Client: The target is the small, acid-soluble spore protein Tlp from Bacillota.

Target sequence: MAFNNKPKPDDRSDNAEKIQSMIQDTTENIQKAEESMQFTDSEQQREQIEAKNQRRRESIESFQAELQDET

Starting minibinder: SLKELIRTAKSTLDSFEKELASPEYLKDIADAKSMIRVAESVQDQLKANPGASKALRQKGWLVMRKLDTIVVKMDVKALIYRLQ

Here is the predicted structure of the unmutated complex.
């Protein structure tokens, strides 16, 4: 079911807010994971935390690209 | 991807259950199991629809956000527990 060319003043705004919220929450998760590195001396655990944070940054890039489409 | 995050969450939960043997973590375990079931349902919808609509992809991203927050919470609690 597709409809084009209908002006809906709030649809894009609501989606953009949802995407911005996902970016903010993922950014907070990165910060919490970085702060948690102080609780370990293990390089292996730090590397695992960094790998998860790198995937989180990639998700933010995807969210930002989607945000451009909604604004 | 959601598939990779589910795999990570299951691995994190398995370790968490084995290492944190205390009643105080039972809610964290239950929350993780519940969110993994929700994420698997959304993953199945995405798999059944390889050309997923924008709405379905956004649902996938919302679920990824919620599941990732649970993973971070478990990781932090496990690190603190090991210091004790």
């Amino acid at each position: 079911m597709a409809f084009n060319n209908k002006p809906k003043p709030d649809d894009r705004s609501d989606n953009a807010e949802k995407i911005q919220s996902m970016i903010q929450d993922t950014t907070e998760n990165i910060q919490k994971a970085e702060e948690s590195m102080q609780f370990t001396d293990s390089e292996q655990q730090r590397e695992q935390i960094e790998a998860k944070n790198q995937r989180r940054r990639e998700s933010i890039e995807s969210f930002q690209a989607e945000l451009q489409d909604e604004t | 991807s959601l598939k990779e995050l589910i795999r990570t969450a299951k691995s994190t939960l398995d370790s968490f259950e084995k290492e944190l043997a205390s009643p105080e973590y039972l809610k964290d375990i239950a929350d993780a199991k519940s969110m993994i079931r929700v994420a698997e349902s959304v993953q199945d919808q995405l798999k059944a629809n390889p050309g997923a609509s924008k709405a379905l992809r956004q649902k996938g991203w919302l679920v990824m956000r919620k599941l990732d927050t649970i993973v971070v919470k478990m990781d932090v609690k496990a690190l603190i527990y090991r210091l004790q």

Consultant: All the structures and binding outcomes discussed here are computed predictions, not measurements.

Client: The first edit is V72->E. On the binder's third helix, V72 rests against the target's N29 and K32. Would you label this variant a gain, a loss or neutral for binding?

Consultant: A predicted loss, so the starting design stays the incumbent. The variant has no reliably modelled bound position. Although glutamate might pair with the target's K32, the likely cost is replacing a compact, nonpolar contact with a charge that prefers water.

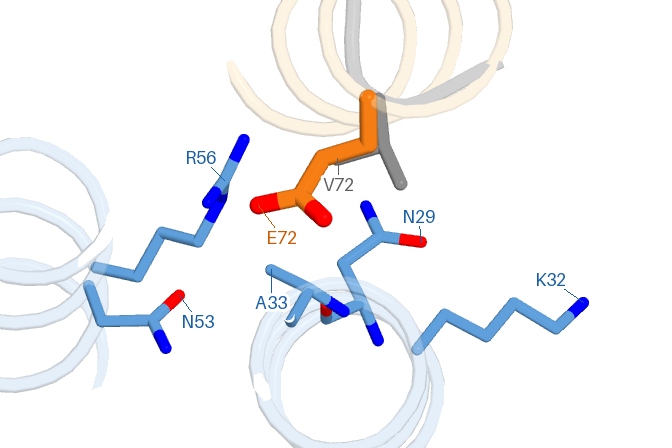
V72->E is overlaid on the incumbent's pose near target N29, K32 and R56, with the old side chain gray, the new one orange and target residues blue. Each close-up shows one of several predicted models, with close polar atoms joined by dashes; the text goes by what most predictions agree on, which may be fewer bonds.

Client: The binder's L79 lies against the target's S36, T40 and Q45. True or false: L79->Q would boost affinity.

Consultant: False; predicted affinity goes down, and the arrangement of the complex becomes uncertain. Those target residues are polar, but their carbon atoms still offer a packing surface, which leucine probably covers better than glutamine does.

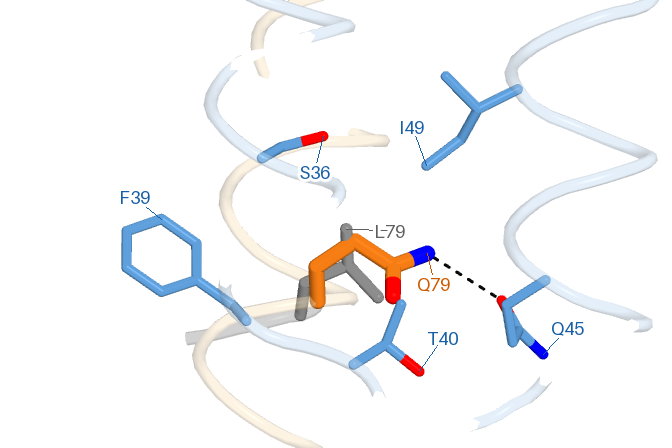
L79->Q is shown with target S36, F39, T40, Q45 and I49.

Client: Say we put K54->R into the binder, where the lysine forms a salt bridge with the target's E70. Gain, loss or no real change?

Consultant: No real change is predicted, so K54 stays. Arginine keeps the bridge and adds packing against the target's N15, but it also comes near the positive charge of the target's R12. The extra contact and the repulsion may cancel.

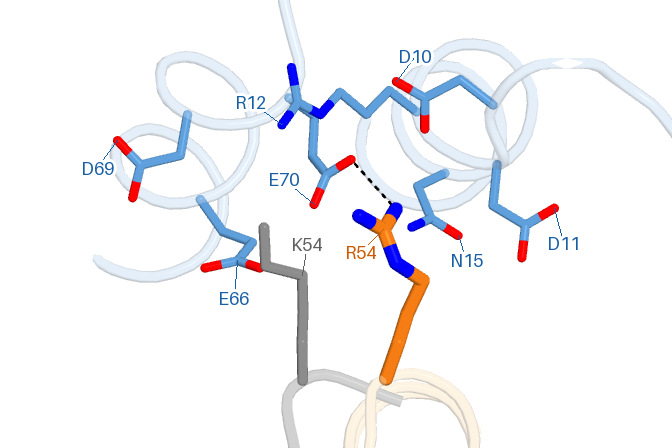
K54->R is shown with target residues including R12, N15 and E70.

Client: Back to the binder's V72 and its contacts with the target's N29 and K32. Does V72->Y reduce affinity?

Consultant: Yes, computed affinity seems to decrease. No dependable pose shows what tyrosine touches, but its ring may be too bulky here. With glutamate also unfavorable, I infer a preference for a small, nonpolar side chain.

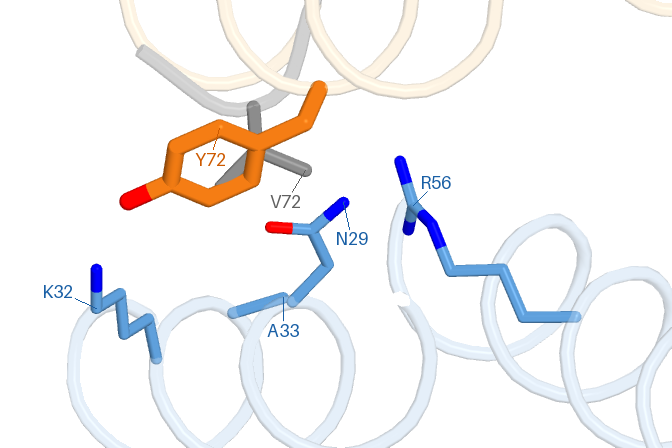
V72->Y is shown with target N29, K32, A33 and R56.

Client: The binder's D75 makes a salt bridge with the target's K52. Is D75->F neutral as far as binding goes?

Consultant: No, it's predicted to be detrimental, and the binder can't be placed with confidence. Phenylalanine has no charge to offer the lysine, so the edit plausibly gives up an attraction that its ring can't repay through packing.

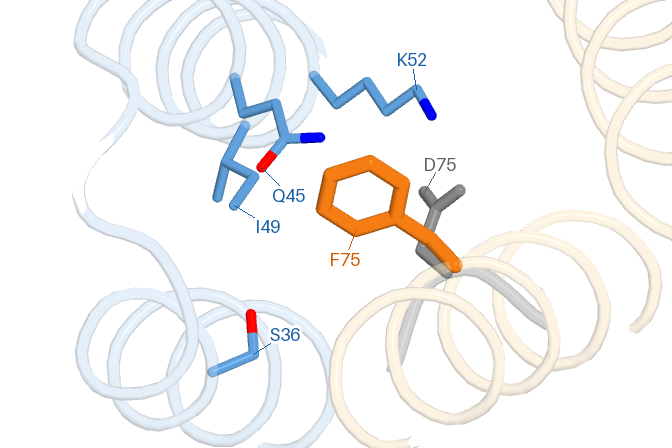
D75->F is overlaid on the incumbent's pose beside target S36, Q45, I49 and K52.

Client: The binder's D68 hydrogen-bonds to the target's N29, and both packs against and forms a salt bridge with its R56. How would you label D68->G: gain, loss or neutral?

Consultant: A loss in the predictions, with no trustworthy bound structure. Glycine has no side chain to make those interactions, and it tends to loosen helices. Either effect could contribute.

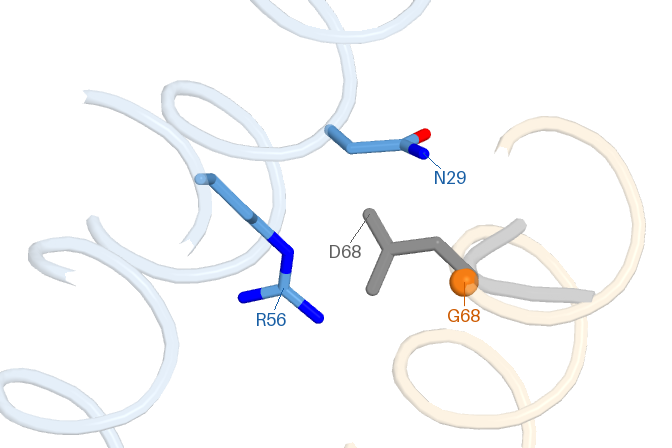
D68->G is overlaid on the incumbent's pose beside target N29 and R56.

Client: The binder's M64 only grazes the target's S59. True or false: M64->W would raise affinity.

Consultant: True, predicted affinity goes up. Tryptophan packs against the target's T26, S59 and F63, so its broad ring appears to fill space that methionine leaves open. The variant carrying W64 becomes the incumbent.

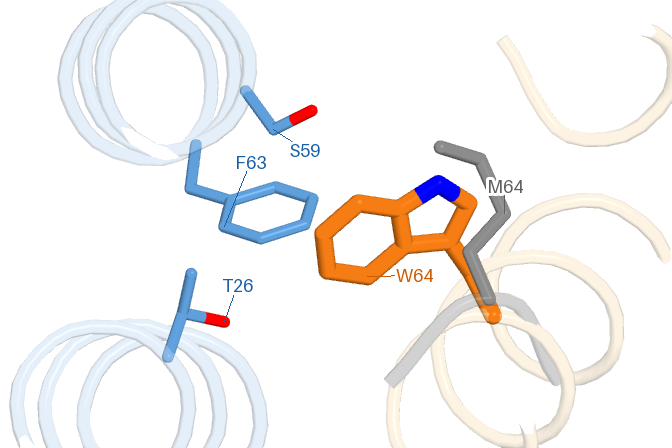
M64->W is shown with target T26, S59 and F63.

Client: Say we add I80->V to that incumbent, whose I80 leans on the target's F39. Gain, loss or no real change?

Consultant: No real change in expected binding. The shorter valine makes no consistent contact with the target, which suggests that this particular touch on F39 contributes little. The incumbent keeps I80.

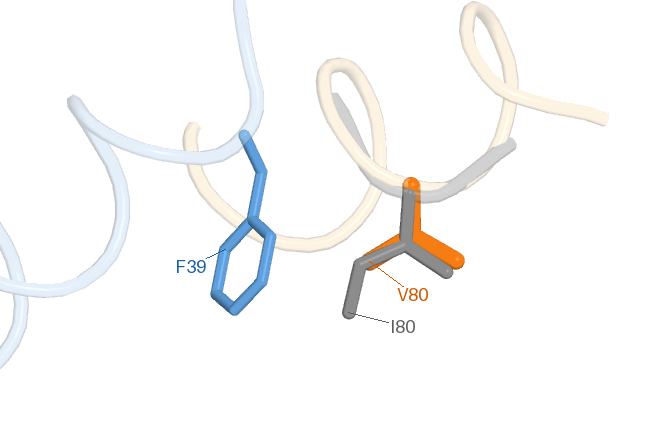
I80->V is shown with target F39.

Client: In this incumbent, L79 contacts the target's S36 and T40. Does L79->R reduce affinity?

Consultant: Yes, modelled affinity seems to fall sharply, and where the binder sits is unclear. Arginine brings a long, charged side chain to the site. As with glutamine, the likely problem is losing leucine's nonpolar fit.

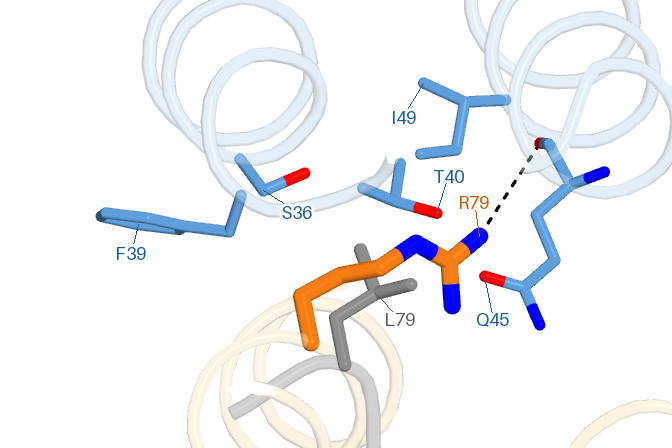
L79->R is shown with target S36, F39, T40, Q45 and I49.

Client: Take the binder's D75 again, paired with the target's K52. Is D75->Q a neutral change?

Consultant: No, it's strongly detrimental in the predictions, which give no convincing pose. Glutamine is polar but uncharged. Since both it and phenylalanine fare worse than aspartate, the negative charge is probably what matters opposite that lysine.

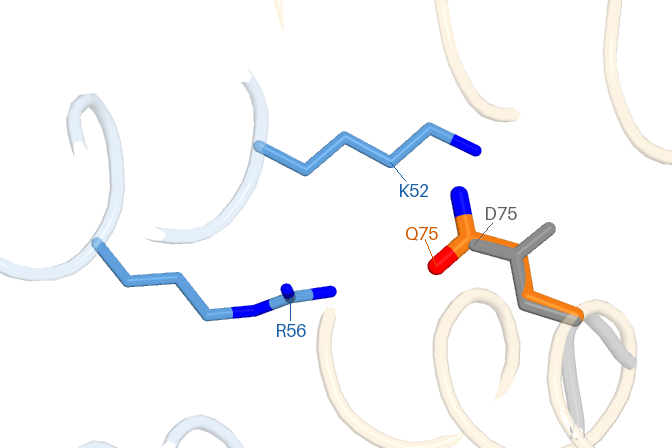
D75->Q is overlaid on the incumbent's pose beside target K52 and R56.

Client: D68->Q replaces the binder aspartate that links the target's N29 and R56. Is the label gain, loss or neutral?

Consultant: A large predicted loss, with the new contacts left uncertain. Glutamine suits a helix and can form hydrogen bonds, so flexibility alone can't explain both this result and the glycine one. Both edits remove the charge facing the target's R56, the likelier common cause.

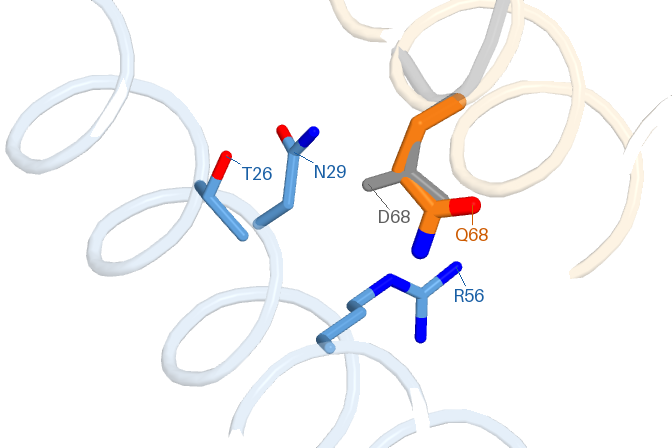
D68->Q is overlaid on the incumbent's pose beside target T26, N29 and R56.

Client: The binder's W61 lies across the target's M22, F63 and E66. True or false: W61->K would strengthen binding.

Consultant: False; predicted affinity drops steeply, and no well-defined complex emerges. Lysine could in principle pair with the target's E66, but M22 and F63 form a greasy patch that probably tolerates a charge poorly.

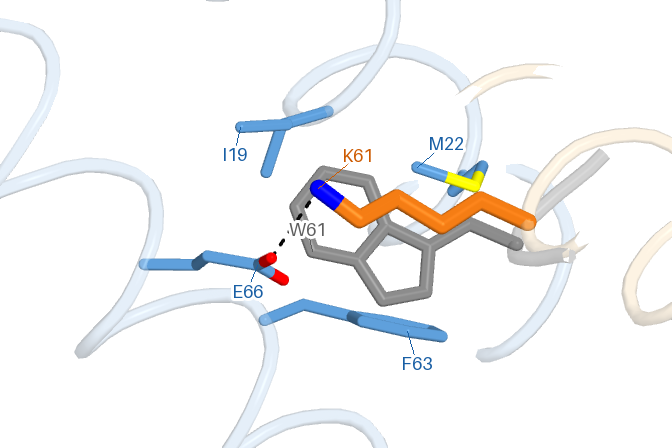
W61->K is shown with target I19, M22, F63 and E66.

Client: Say we engineer W61->M instead, replacing that same ring on the target's M22, F63 and E66. Gain, loss or no real change?

Consultant: A large predicted gain. Methionine packs against the target's F63 and E66, while the binder's R57 and Q58 gain packing on E66, with Q58 also hydrogen-bonding to it. Unlike lysine, methionine keeps the site nonpolar, and being slimmer than tryptophan it may let its neighbors settle closer. M61 joins W64 in the incumbent.

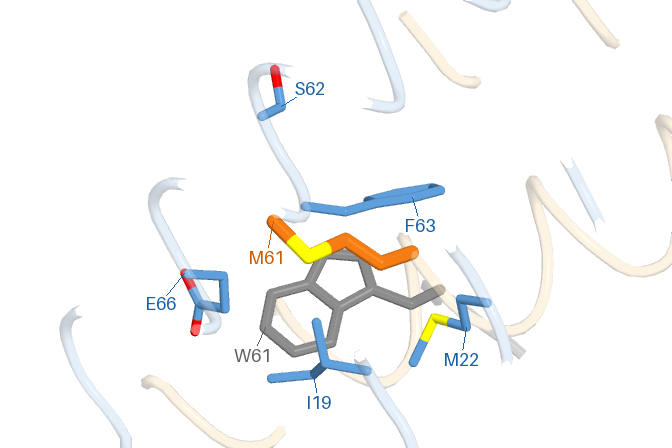
W61->M is shown with target I19, M22, S62, F63 and E66.

Client: The binder's L79 still sits against the target's S36 and T40. Does L79->A lower affinity?

Consultant: Yes, computed affinity seems to decrease greatly. Alanine only brushes the target's S36 and F39. It is nonpolar and favors helices, so those qualities apparently aren't enough: the position seems to need leucine's reach as well.

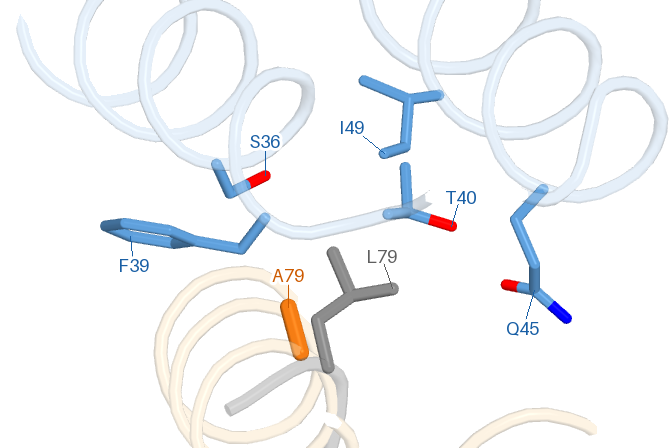
L79->A is shown with target S36, F39, T40, Q45 and I49.

Client: The binder's Q58 hydrogen-bonds to the target's E66 and E70, and also rests on E66. Is Q58->L neutral for binding?

Consultant: Yes, it's predicted to be neutral. Leucine packs against the target's N15 and I19 instead. The binder's M61 also picks up I19, while its R57 loses packing on the target's E66. New packing seems to offset the lost interactions, and the incumbent keeps Q58.

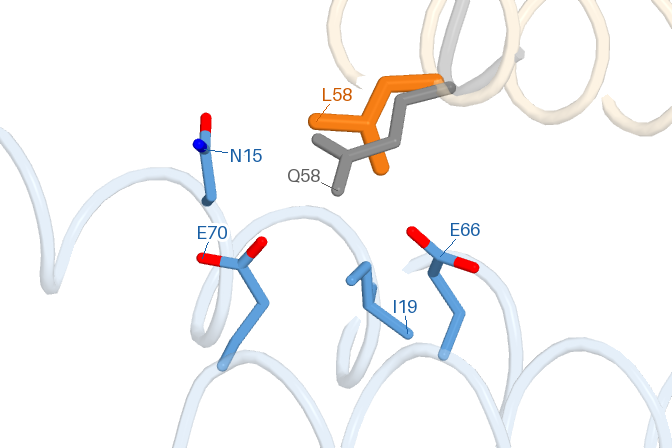
Q58->L is shown with target N15, I19, E66 and E70.

Client: The binder's R65 lies along the target's M22 and D25, forming a salt bridge with D25. Would you label R65->T a gain, a loss or neutral?

Consultant: A predicted gain. Threonine keeps only the M22 contact, but the binder's M61 now reaches the target's I19, and its L79 reaches the target's Q45. The smaller side chain may let the helix seat better along its length, outweighing the lost bridge. T65 is carried forward with M61 and W64.

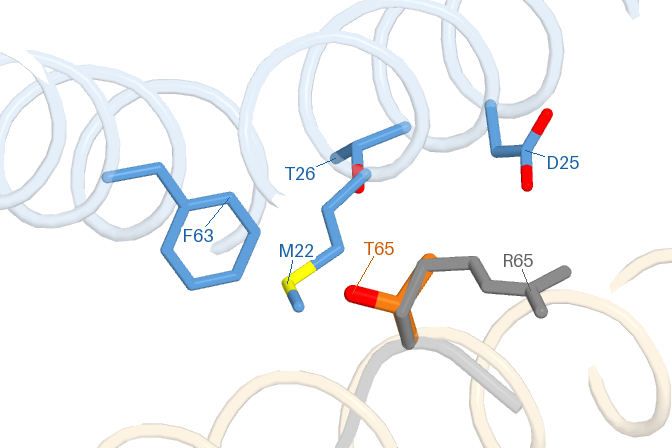
R65->T is shown with target M22, D25, T26 and F63.

Client: With T65 in place, the binder's Q58 still touches the target's E66 and hydrogen-bonds to E66 and E70. True or false: Q58->L would boost affinity in this setting.

Consultant: False; expected affinity stays level. Leucine again meets the target's N15 and I19, and the binder's R57 again loses its packing on the target's E66. It looks like the same even trade, so Q58 stays.

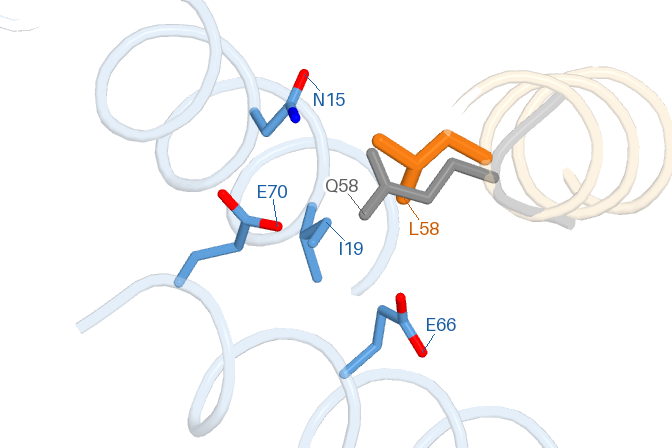
Q58->L in the T65 design is shown with target N15, I19, E66 and E70.

Client: Which design ranks best overall?

Consultant: The variant with W61->M/M64->W/R65->T. Its predicted binding is far better than the starting design's, and its interface is modelled with confidence.

Its sequence is: SLKELIRTAKSTLDSFEKELASPEYLKDIADAKSMIRVAESVQDQLKANPGASKALRQKGMLVWTKLDTIVVKMDVKALIYRLQ

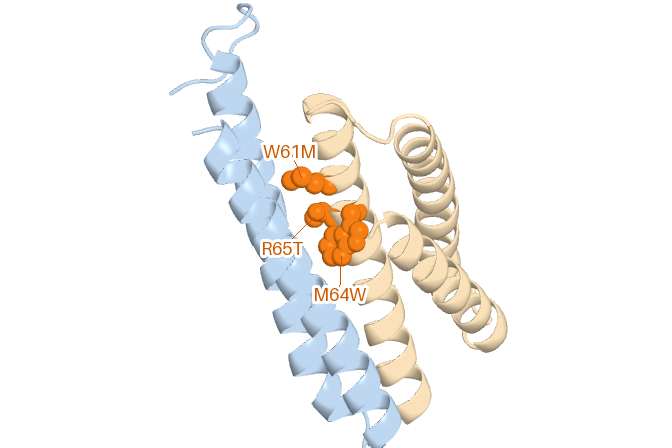
The whole final complex is shown with the target pale blue, the binder pale orange and the side chains that differ from the start as orange spheres.

Client: What does this target want from a binder?

Consultant: The predictions favor one helix, the binder's third, laid along a mostly helical target surface. Around the target's I19, M22, T26 and F63, they favor nonpolar side chains sized to each site: flexible methionine at binder position 61 and broad tryptophan at 64. At 65, compact threonine against the target's M22 is preferred to arginine, despite arginine's salt bridge.

Farther along, they favor aspartates at binder positions 68 and 75, opposite the target's R56 and K52, with a small valine at 72 against the target's N29 and K32. Position 79 does best with leucine, covering the target's S36, T40 and Q45.

The edges look more tolerant. The binder's K54, R57 and Q58 meet the target's acidic E66 and E70, yet arginine at 54 or leucine at 58 leaves predicted binding about level, as does valine at 80. The binder's L62, T69 and L83 also touch the target, but no variant tests them or R57.

The predictions argue against removing the negative charge at binder position 68 or 75, putting lysine at 61, adding charge or bulk at 72, and making 79 polar, charged or very short.